# Fitting an antibody to a lysine-rich site on an ImmA/IrrE peptidase

How can an antibody satisfy a surface that mixes flexible, positively charged lysines with aromatic and aliphatic side chains? Charged and polar groups need partners to replace the water they lose on binding, while nonpolar groups need a close fit. The site in question spans helices, a strand and loops of an ImmA/IrrE family metallo-endopeptidase from Cyanophyceae.

Target sequence: MEWQAQYFASCLLMPKHILEEKRYKYDLTNWKDLYKMKDEFGVTISNLVHRLKSLNWIVHDPNSKQIYLGEAVPSRKKE

Starting antibody Fv: VH: EVQLQQSGTVLARPGASVKMSCEASGYTFTNFDIHWVKQRPGQGLEWIGAIDPEDGDTSYIQKFKGKAKLTAVTSTTSVYMELSSLTNEDSAVYYCTLGLNFNLLGYWGQGTLVTVSA VL: EIVLTQSPVTLSVTPGDSVSLSCRASRDIDKQLHWFQQTSHESPRLLIKYASTLESGIPSRFSGSGSGTDFTLSINSVETEDFGMYFCQQGDSEPVTFGGGTKLEIK

Co-folded model of the target and the binder:
């Protein structure tokens, strides 16, 4: 129940189509950009990172700051 | 074992600049950012900024923009902080810290005491 | 900027007492709240990470709780080495900020 409510709230606060529209603005492998992005959505950094991982947009080893793009990440479009 | 070894005590005159060092060991240097924190005697902790040791990218709190300059040297796994235009207000202990994920400042150097006196 | 407000400013106790220290964030930071101890003339020492996770090597008499904006550090049966300053730190937003500290002193 609690995890389902957290997942549902995450989808409402960070809809996939809105994330896709803003994708071009951010380097998702860069923490500074992730902090800017979470502020734009008005969520916590952990909320954003969990959402991006659940979408398979990023992969992150907790023992390193290194973030890698996941298989489902949209391309950076708007030039 | 993670260690952050800082350079020794600095005595400086007003208007001068000082450069202090933080040598990291016990982990892969580029895996985490190095942060700097100021503590004046009997006072709390004040974040100065951070540096990404991989590409040298920095961030500073507004108060320290133009005052502090962070640099990193990968070959010696070292970070440096230069403080310029010193005043009495810059007298403090300065810590380097290892920024773990979500900016948890988990490991701290022993601190560098800076004393600014006329 | 996220403001962390610690209370009380000073807490005077006798060894063996159990105490709770408060840290309140000016906005929701989830569990991105960490607790540090600083004894005289030493670097801060990490006690509790991510609100409630005890750091390796820290005595089990220390515990943390809370999420969102209200956080508590608890010490069961204070020992003489526990006297000193306690700070909270948030990592949810830049700049990184600290609480003003709580001084734990012997009564």
């Amino acid at each position: 129940m609690e995890w389902q409510a957290q997942y549902f709230a995450s989808c409402l606060l960070m809809p996939k189509h809105i994330l896709e529209e803003k994708r071009y603005k951010y380097d998702l492998t860069n923490w500074k950009d992730l902090y800017k992005m979470k502020d734009e959505f008005g969520v916590t950094i952990s909320n954003l990172v969990h959402r991006l991982k659940s979408l398979n947009w990023i992969v992150h080893d907790p023992n390193s700051k290194q973030i890698y793009l996941g298989e489902a990440v949209p391309s950076r479009k708007k030039e | 074992e993670v260690q952050l070894q800082q350079s020794g005590t600095v005595l400086a005159r007003p208007g001068a600049s000082v450069k202090m060092s933080c040598e990291a060991s016990g982990y892969t240097f580029t895996n985490f950012d190095i942060h700097w924190v100021k503590q004046r005697p009997g006072q709390g902790l004040e974040w100065i900024g951070a540096i990404d040791p991989e590409d040298g990218d920095t961030s500073y709190i507004q108060k320290f923009k133009g005052k502090a300059k962070l640099t990193a040297v990968t070959s010696t796994t070292s970070v440096y902080m230069e403080l310029s235009s010193l005043t009495n207000e810059d007298s403090a202990v300065y810590y380097c810290t290892l920024g773990l994920n979500f900016n948890l400042l988990g490991y701290w150097g022993q601190g560098t005491l800076v004393t600014v006196s006329a | 900027e996220i403001v962390l407000t610690q209370s009380p400013v000073t807490l005077s106790v006798t060894p063996g007492d159990s105490v709770s220290l408060s840290c309140r964030a000016s906005r929701d930071i989830d569990k991105q709240l960490h607790w540090f101890q600083q004894t005289s003339h030493e670097s801060p020492r990490l006690l509790i990470k991510y609100a409630s996770t005890l750091e390796s090597g820290i005595p089990s008499r220390f515990s943390g709780s809370g999420s969102g904006t209200d956080f508590t550090l608890s010490i069961n049966s204070v020992e003489t080495e526990d006297f000193g300053m306690y700070f909270c730190q948030q990592g949810d937003s830049e700049p990184v900020t600290f609480g003003g500290g709580t001084k734990l002193e012997i009564k």

All structures and outcomes here are computed predictions about the interface, not measurements. Residues are numbered sequentially along each chain, without an antibody numbering scheme.

At the start, heavy-chain Asp52 and Glu54 pair with target Lys65, heavy-chain Asp57 with target Lys32, and light-chain Asp92 with target Lys38. Heavy-chain Phe102 lies against target Trp31, Ile45, Ser46 and Val49. Each trial mutates the parent, the best design so far, and is compared with it.

## Trial 1

What does heavy-chain N101L do in CDR-H3?

Result: Predicted binding is about the same, and the parent stays. Asn101 hydrogen-bonds to target His60 and the backbone of Pro62 and Ser64. Leucine gives up those bonds and rests against target Trp31, His60 and Pro62, while light-chain Gln32 gains a hydrogen bond to target Ser46. The gains and losses appear to balance.

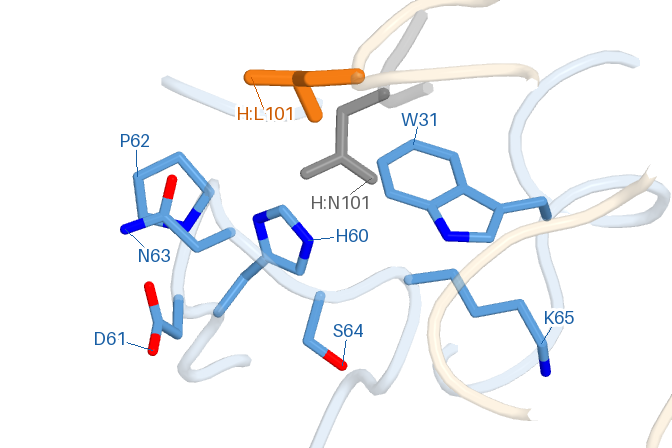
Heavy-chain N101L near target Trp31, His60 and Pro62, with the old side chain gray, the new one orange and target residues blue. The close-ups each come from a single predicted structure, whose polar contacts are dashed; the text counts only contacts that most of the models share.

## Trial 2

How does light-chain S93D fare in CDR-L3?

Result: Predicted affinity falls. Serine's hydrogen bond to target Lys38 becomes a salt bridge, but the new carboxylate also sits close to target Asp39. Repulsion between the acids may outweigh the attraction to the lysine.

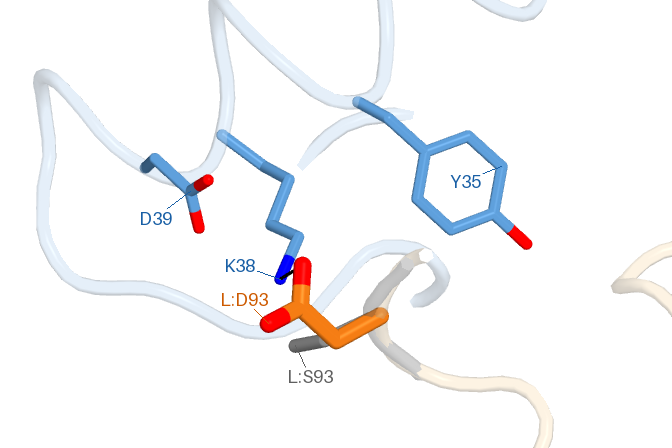
Light-chain S93D with target Tyr35, Lys38 and Asp39.

## Trial 3

What follows from light-chain G91S, also in CDR-L3?

Result: Computed binding goes down. The backbone hydrogen bond to target Tyr35 survives. Elsewhere, light-chain Gln32 gains contact with target Ile45, and heavy-chain Phe102 loses contact with target Ser46. Even a small side chain here may shift the neighboring packing.

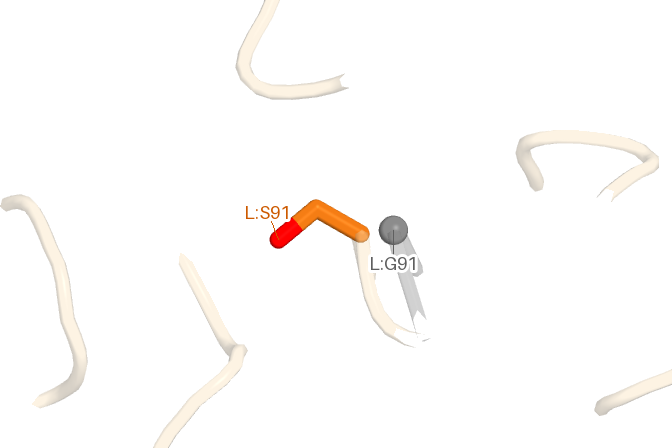
Light-chain G91S, with no target residue close enough to be drawn.

## Trial 4

What happens with heavy-chain N103R in CDR-H3?

Result: The variant is predicted to bind worse. Asn103 only grazes target Tyr35, whereas arginine lies against it. That added contact does not explain the decline, though a positive charge may be unwelcome at a site rich in lysines.

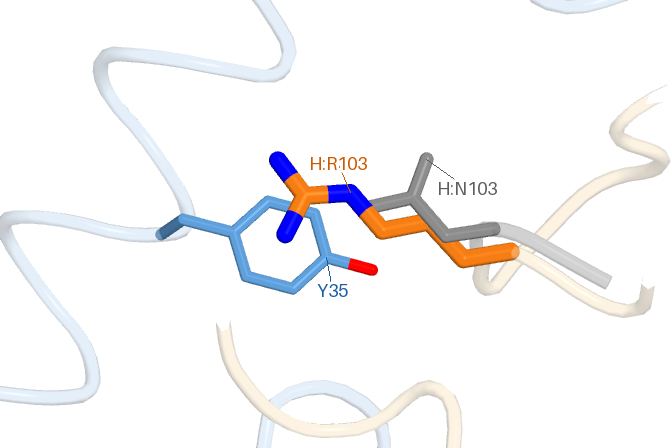
Heavy-chain N103R beside target Tyr35.

## Trial 5

How do heavy-chain N103L and light-chain S93K act together?

Result: Predicted binding is weaker. Leucine makes fuller contact with target Tyr35 than asparagine does, but the new lysine loses serine's hydrogen bond to target Lys38 and brings a like charge near it. Heavy-chain Asp33 and Asp52 gain salt bridges to target Lys32, while heavy-chain Asn31 and Phe32 lose contacts along the target's Asn63 to Lys65 loop. Neither mutation can be blamed alone.

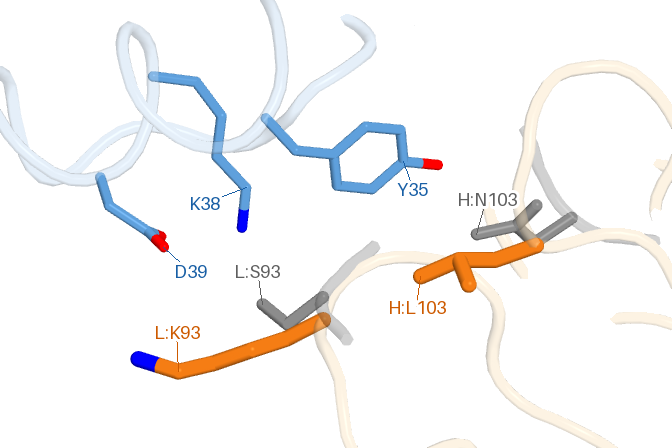
Light-chain S93K and heavy-chain N103L with target Tyr35, Lys38 and Asp39.

## Trial 6

What comes of pairing heavy-chain N101W with light-chain D30A in CDR-L1?

Result: Predicted affinity falls. Tryptophan keeps contact with target His60 but none of asparagine's hydrogen bonds. Alanine still touches target Thr44 but cannot reproduce aspartate's hydrogen bond to target Ser46. Either loss of polar bonding could contribute.

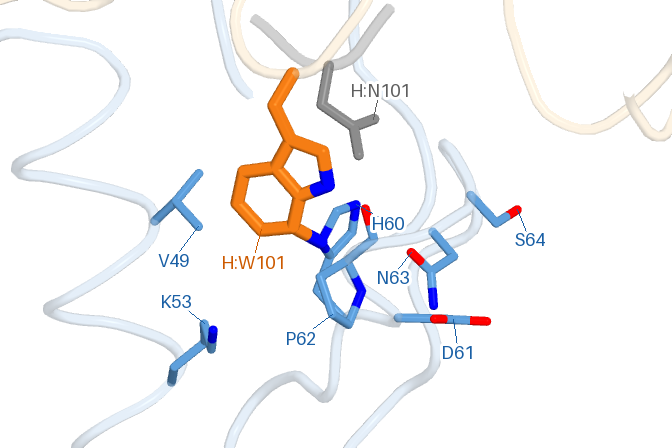
Heavy-chain N101W near target Val49, Lys53, His60 and Pro62.

## Trial 7

Does heavy-chain S59E in CDR-H2 make a difference?

Result: Computed binding is essentially unchanged, so the starting design remains the parent. Serine scarcely reaches target Lys32, while glutamate lies along it and forms a salt bridge. Light-chain Glu94 also gains contact with target Tyr35. The new ion pair may only repay the cost of taking water from its charges.

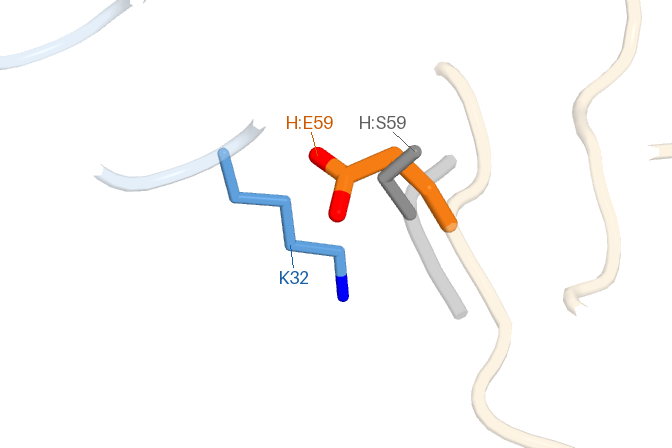
Heavy-chain S59E beside target Lys32.

## Trial 8

What is the effect of heavy-chain L100G in CDR-H3?

Result: Predicted affinity rises, and this variant becomes the parent. Leu100 has no consistent target contact, and glycine only brushes target Lys65. The gains lie nearby: heavy-chain Asp33 now rests against target Lys65, and heavy-chain Asn101 adds contact with target Trp31 and a hydrogen bond to the backbone of target Asp61. Less bulk or more backbone freedom may let the loop settle closer.

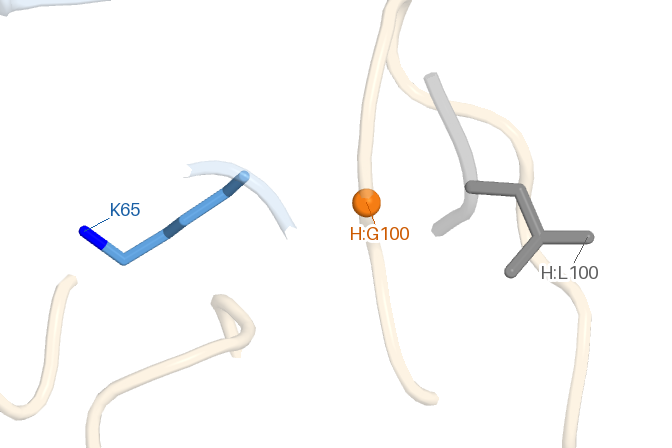
Heavy-chain L100G near target Lys65.

## Trial 9

What do heavy-chain D33R in CDR-H1 and heavy-chain S59T do together?

Result: Computed binding goes down sharply. In the parent, Asp33 touches target Lys65 and Ser59 skims target Lys32. The variant has no reliable modelled pose, so its contacts are unknown. Repulsion between arginine and the lysines is plausible, but the mutations are not tested separately.

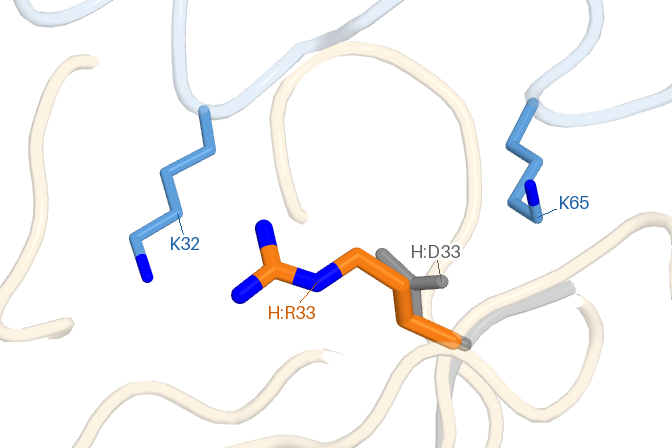
Heavy-chain D33R near target Lys32 and Lys65, with the variant laid onto the parent's pose.

## Trial 10

How does the design respond to heavy-chain D52G in CDR-H2?

Result: Predicted binding is far weaker. Glycine removes the carboxylate that pairs with target Lys65, and the antibody can no longer be placed with confidence. This suggests that the salt bridge is an anchor of the interface.

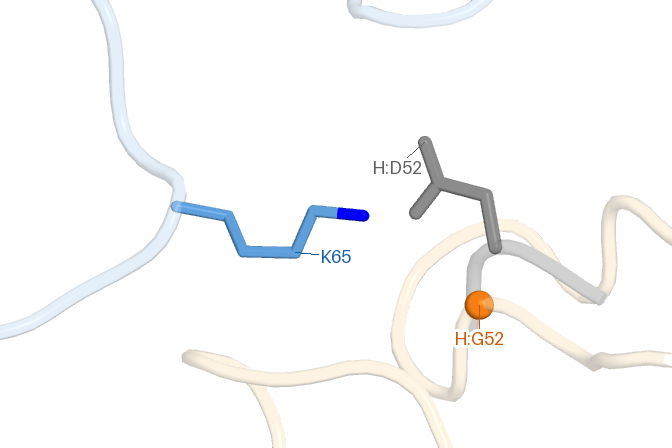
Heavy-chain D52G beside target Lys65.

## Trial 11

What does heavy-chain N101Y change?

Result: The variant is predicted to bind far worse. In this parent, Asn101 fits against target Trp31 and His60 and hydrogen-bonds to His60 and the backbone of Asp61, Pro62 and Ser64. Tyrosine yields no trustworthy pose. Given the earlier tolerance of leucine and the decline with the tryptophan pair, an aromatic ring may be too bulky here.

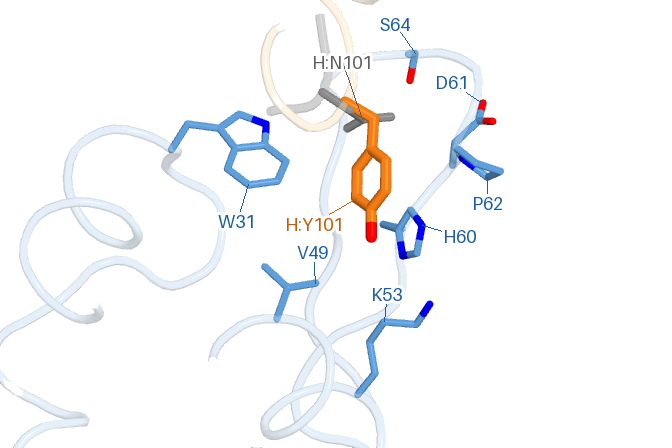
Heavy-chain N101Y among target Trp31, His60, Asp61, Pro62 and Ser64.

## Trial 12

How does heavy-chain N103Q compare with the parent?

Result: Computed binding goes up, and the mutation joins heavy-chain L100G in the parent. Asn103 by now rests against target Tyr35, as does glutamine, and heavy-chain Phe102 loses a backbone hydrogen bond to that tyrosine. The contacts do not explain the gain, though a neutral amide with one more methylene may fit more comfortably.

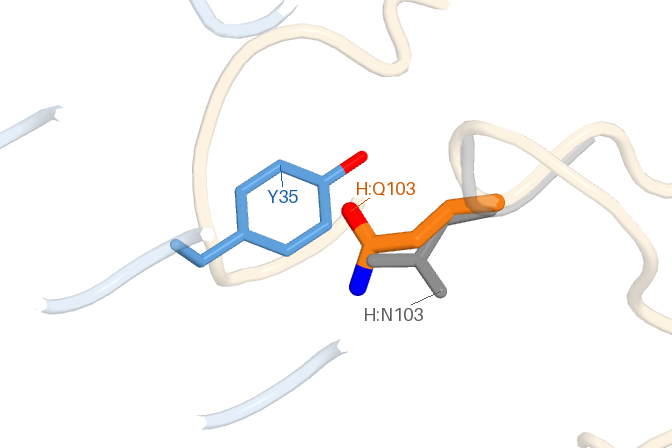
Heavy-chain N103Q beside target Tyr35.

## Trial 13

What happens when heavy-chain N101G accompanies light-chain Q32M in CDR-L1?

Result: Predicted binding is stronger, and both mutations carry forward. Glycine gives up asparagine's hydrogen bonds to the backbone of target Asp61 and Ser64 and only grazes Trp31 and His60, while heavy-chain Phe102 gains contact with target His60. Methionine keeps glutamine's contact with target Ile45 and trades its hydrogen bond to Ser46 for packing. Light-chain Asp30 now hydrogen-bonds to that serine, and light-chain Glu94 loses contact with target Tyr35.

Glycine may make room for the phenylalanine, and methionine may suit the nonpolar isoleucine, but the credit belongs to the pair.

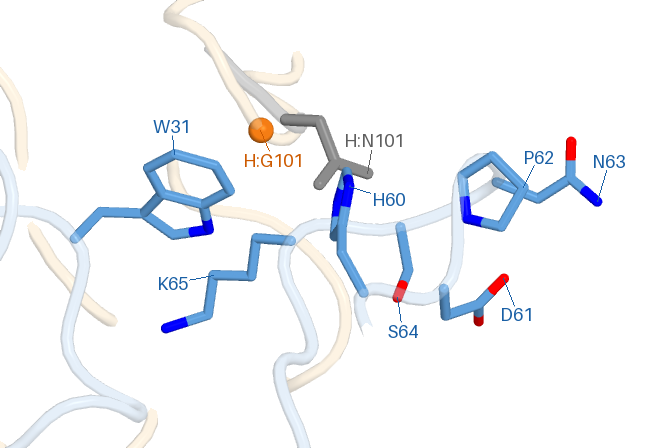
Heavy-chain N101G near target Trp31, His60, Ser64 and Lys65.

## Trial 14

What follows from heavy-chain D33E together with heavy-chain G99F in CDR-H3?

Result: Predicted affinity falls steeply. In the parent, Asp33 both touches target Lys65 and forms a salt bridge with it, while Gly99 lies just within its reach. No dependable pose emerges for the variant. Since charge is preserved, crowding around the lysine is a reasonable guess, from either mutation or both.

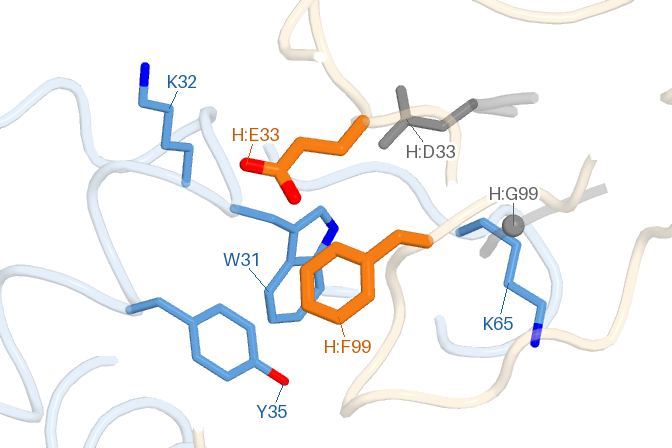
Heavy-chain G99F and D33E with target Trp31, Lys32, Tyr35 and Lys65.

## Trial 15

How does heavy-chain F32T fare in CDR-H1?

Result: It is predicted to bind much worse. Phe32 lies against target Asn63 and Ser64, whereas threonine meets Lys65. Heavy-chain Asn31 loses its contact with target Ser64 and its backbone hydrogen bond to Lys65, and heavy-chain Asp33 no longer packs against that lysine. Heavy-chain Gln103 does gain a backbone hydrogen bond to target Tyr35. The broad ring appears to keep CDR-H1 aligned with the target loop.

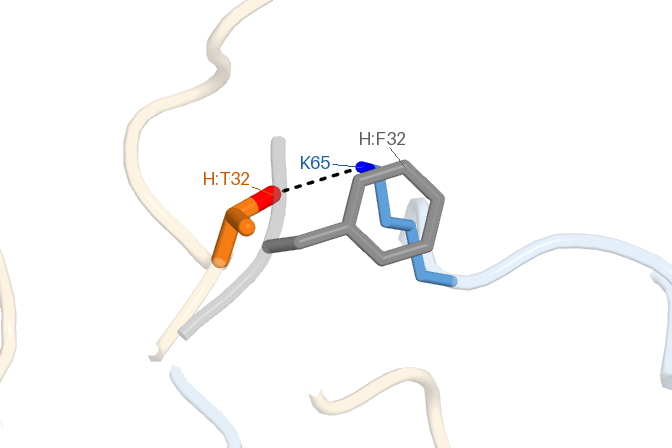
Heavy-chain F32T near target Lys65, with the parent laid onto the variant's pose.

## Trial 16

What does light-chain D92E do in CDR-L3?

Result: Predicted affinity holds roughly level, and the parent is kept. Glutamate reproduces aspartate's salt bridge and backbone hydrogen bond to target Lys38, its contact with Thr44 and its hydrogen bond to the Ile45 backbone. Light-chain Met32 loses contact with target Ser46. Either length of acid seems to serve.

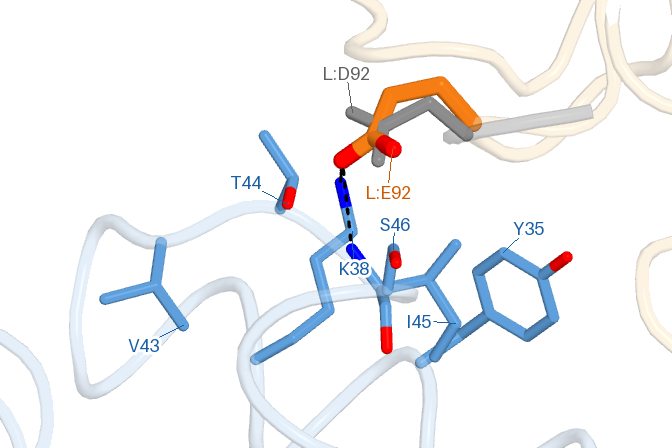
Light-chain D92E with target Lys38, Thr44, Ile45 and Ser46.

## Trial 17

What is the effect of heavy-chain F102L in CDR-H3?

Result: Computed binding goes down by a large margin. Phenylalanine spans target Trp31, Ile45, Val49 and His60, and leucine misses Val49. Light-chain Asp30 also loses its packing against target Ser46, although heavy-chain Gly101 gains a backbone hydrogen bond to target Tyr35. This patch probably needs the ring's reach and flat shape as well as its nonpolar character.

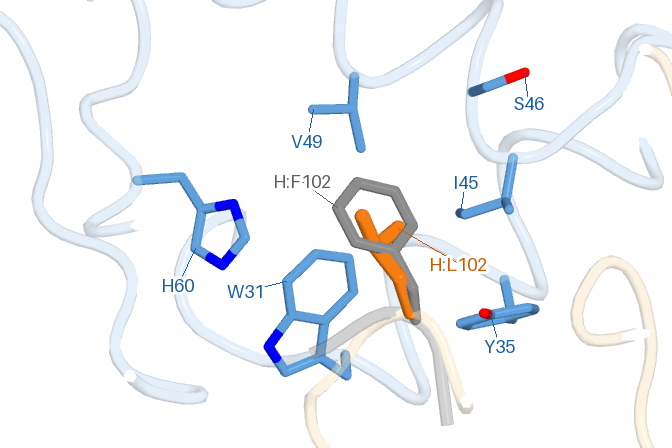
Heavy-chain F102L among target Trp31, Ile45, Val49 and His60.

## Which design comes out best?

The design from trial 13, carrying heavy-chain L100G, N101G and N103Q and light-chain Q32M, is the best overall. It is predicted to bind far better than the start, and its interface is modelled with confidence.

Final sequence: VH: EVQLQQSGTVLARPGASVKMSCEASGYTFTNFDIHWVKQRPGQGLEWIGAIDPEDGDTSYIQKFKGKAKLTAVTSTTSVYMELSSLTNEDSAVYYCTLGGGFQLLGYWGQGTLVTVSA VL: EIVLTQSPVTLSVTPGDSVSLSCRASRDIDKMLHWFQQTSHESPRLLIKYASTLESGIPSRFSGSGSGTDFTLSINSVETEDFGMYFCQQGDSEPVTFGGGTKLEIK

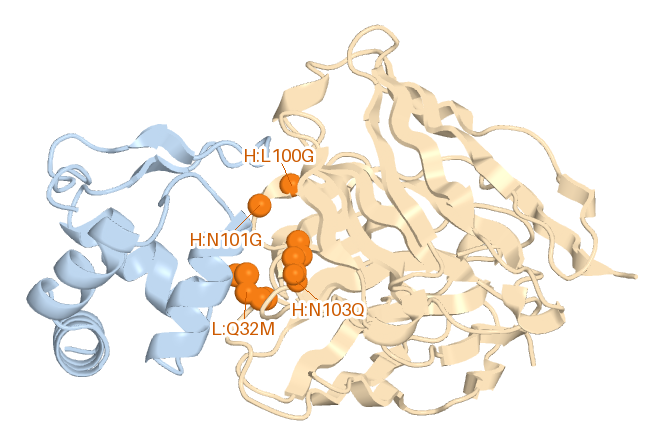
The whole final complex, with the target pale blue, the antibody pale orange and side chains that differ from the start as orange spheres.

## What does this target want from a binder?

The predictions favor acids facing the target's lysines: heavy-chain Asp52 and Asp33 at Lys65, heavy-chain Asp57 at Lys32, and aspartate or glutamate at light-chain position 92 for Lys38. Among these, only Asp52 has its importance tested by removing the acid alone. They also favor two aromatic rings, heavy-chain Phe102 on the target's Trp31, Ile45, Val49 and His60 patch, and heavy-chain Phe32 against target Asn63 and Ser64.

Around these anchors, the predictions prefer little bulk: glycine at heavy-chain position 100 and light-chain position 91, and heavy-chain Gly101 in combination with light-chain Met32. Glutamine is the favored residue at heavy-chain position 103, against target Tyr35, and serine at light-chain position 93, near target Lys38 and Asp39.

They argue against shrinking either phenylalanine, removing heavy-chain Asp52, placing an aromatic ring at heavy-chain position 101, or adding positive charge near this site. An extra salt bridge does not by itself raise predicted affinity, and one that brings an acid close to target Asp39 is best avoided.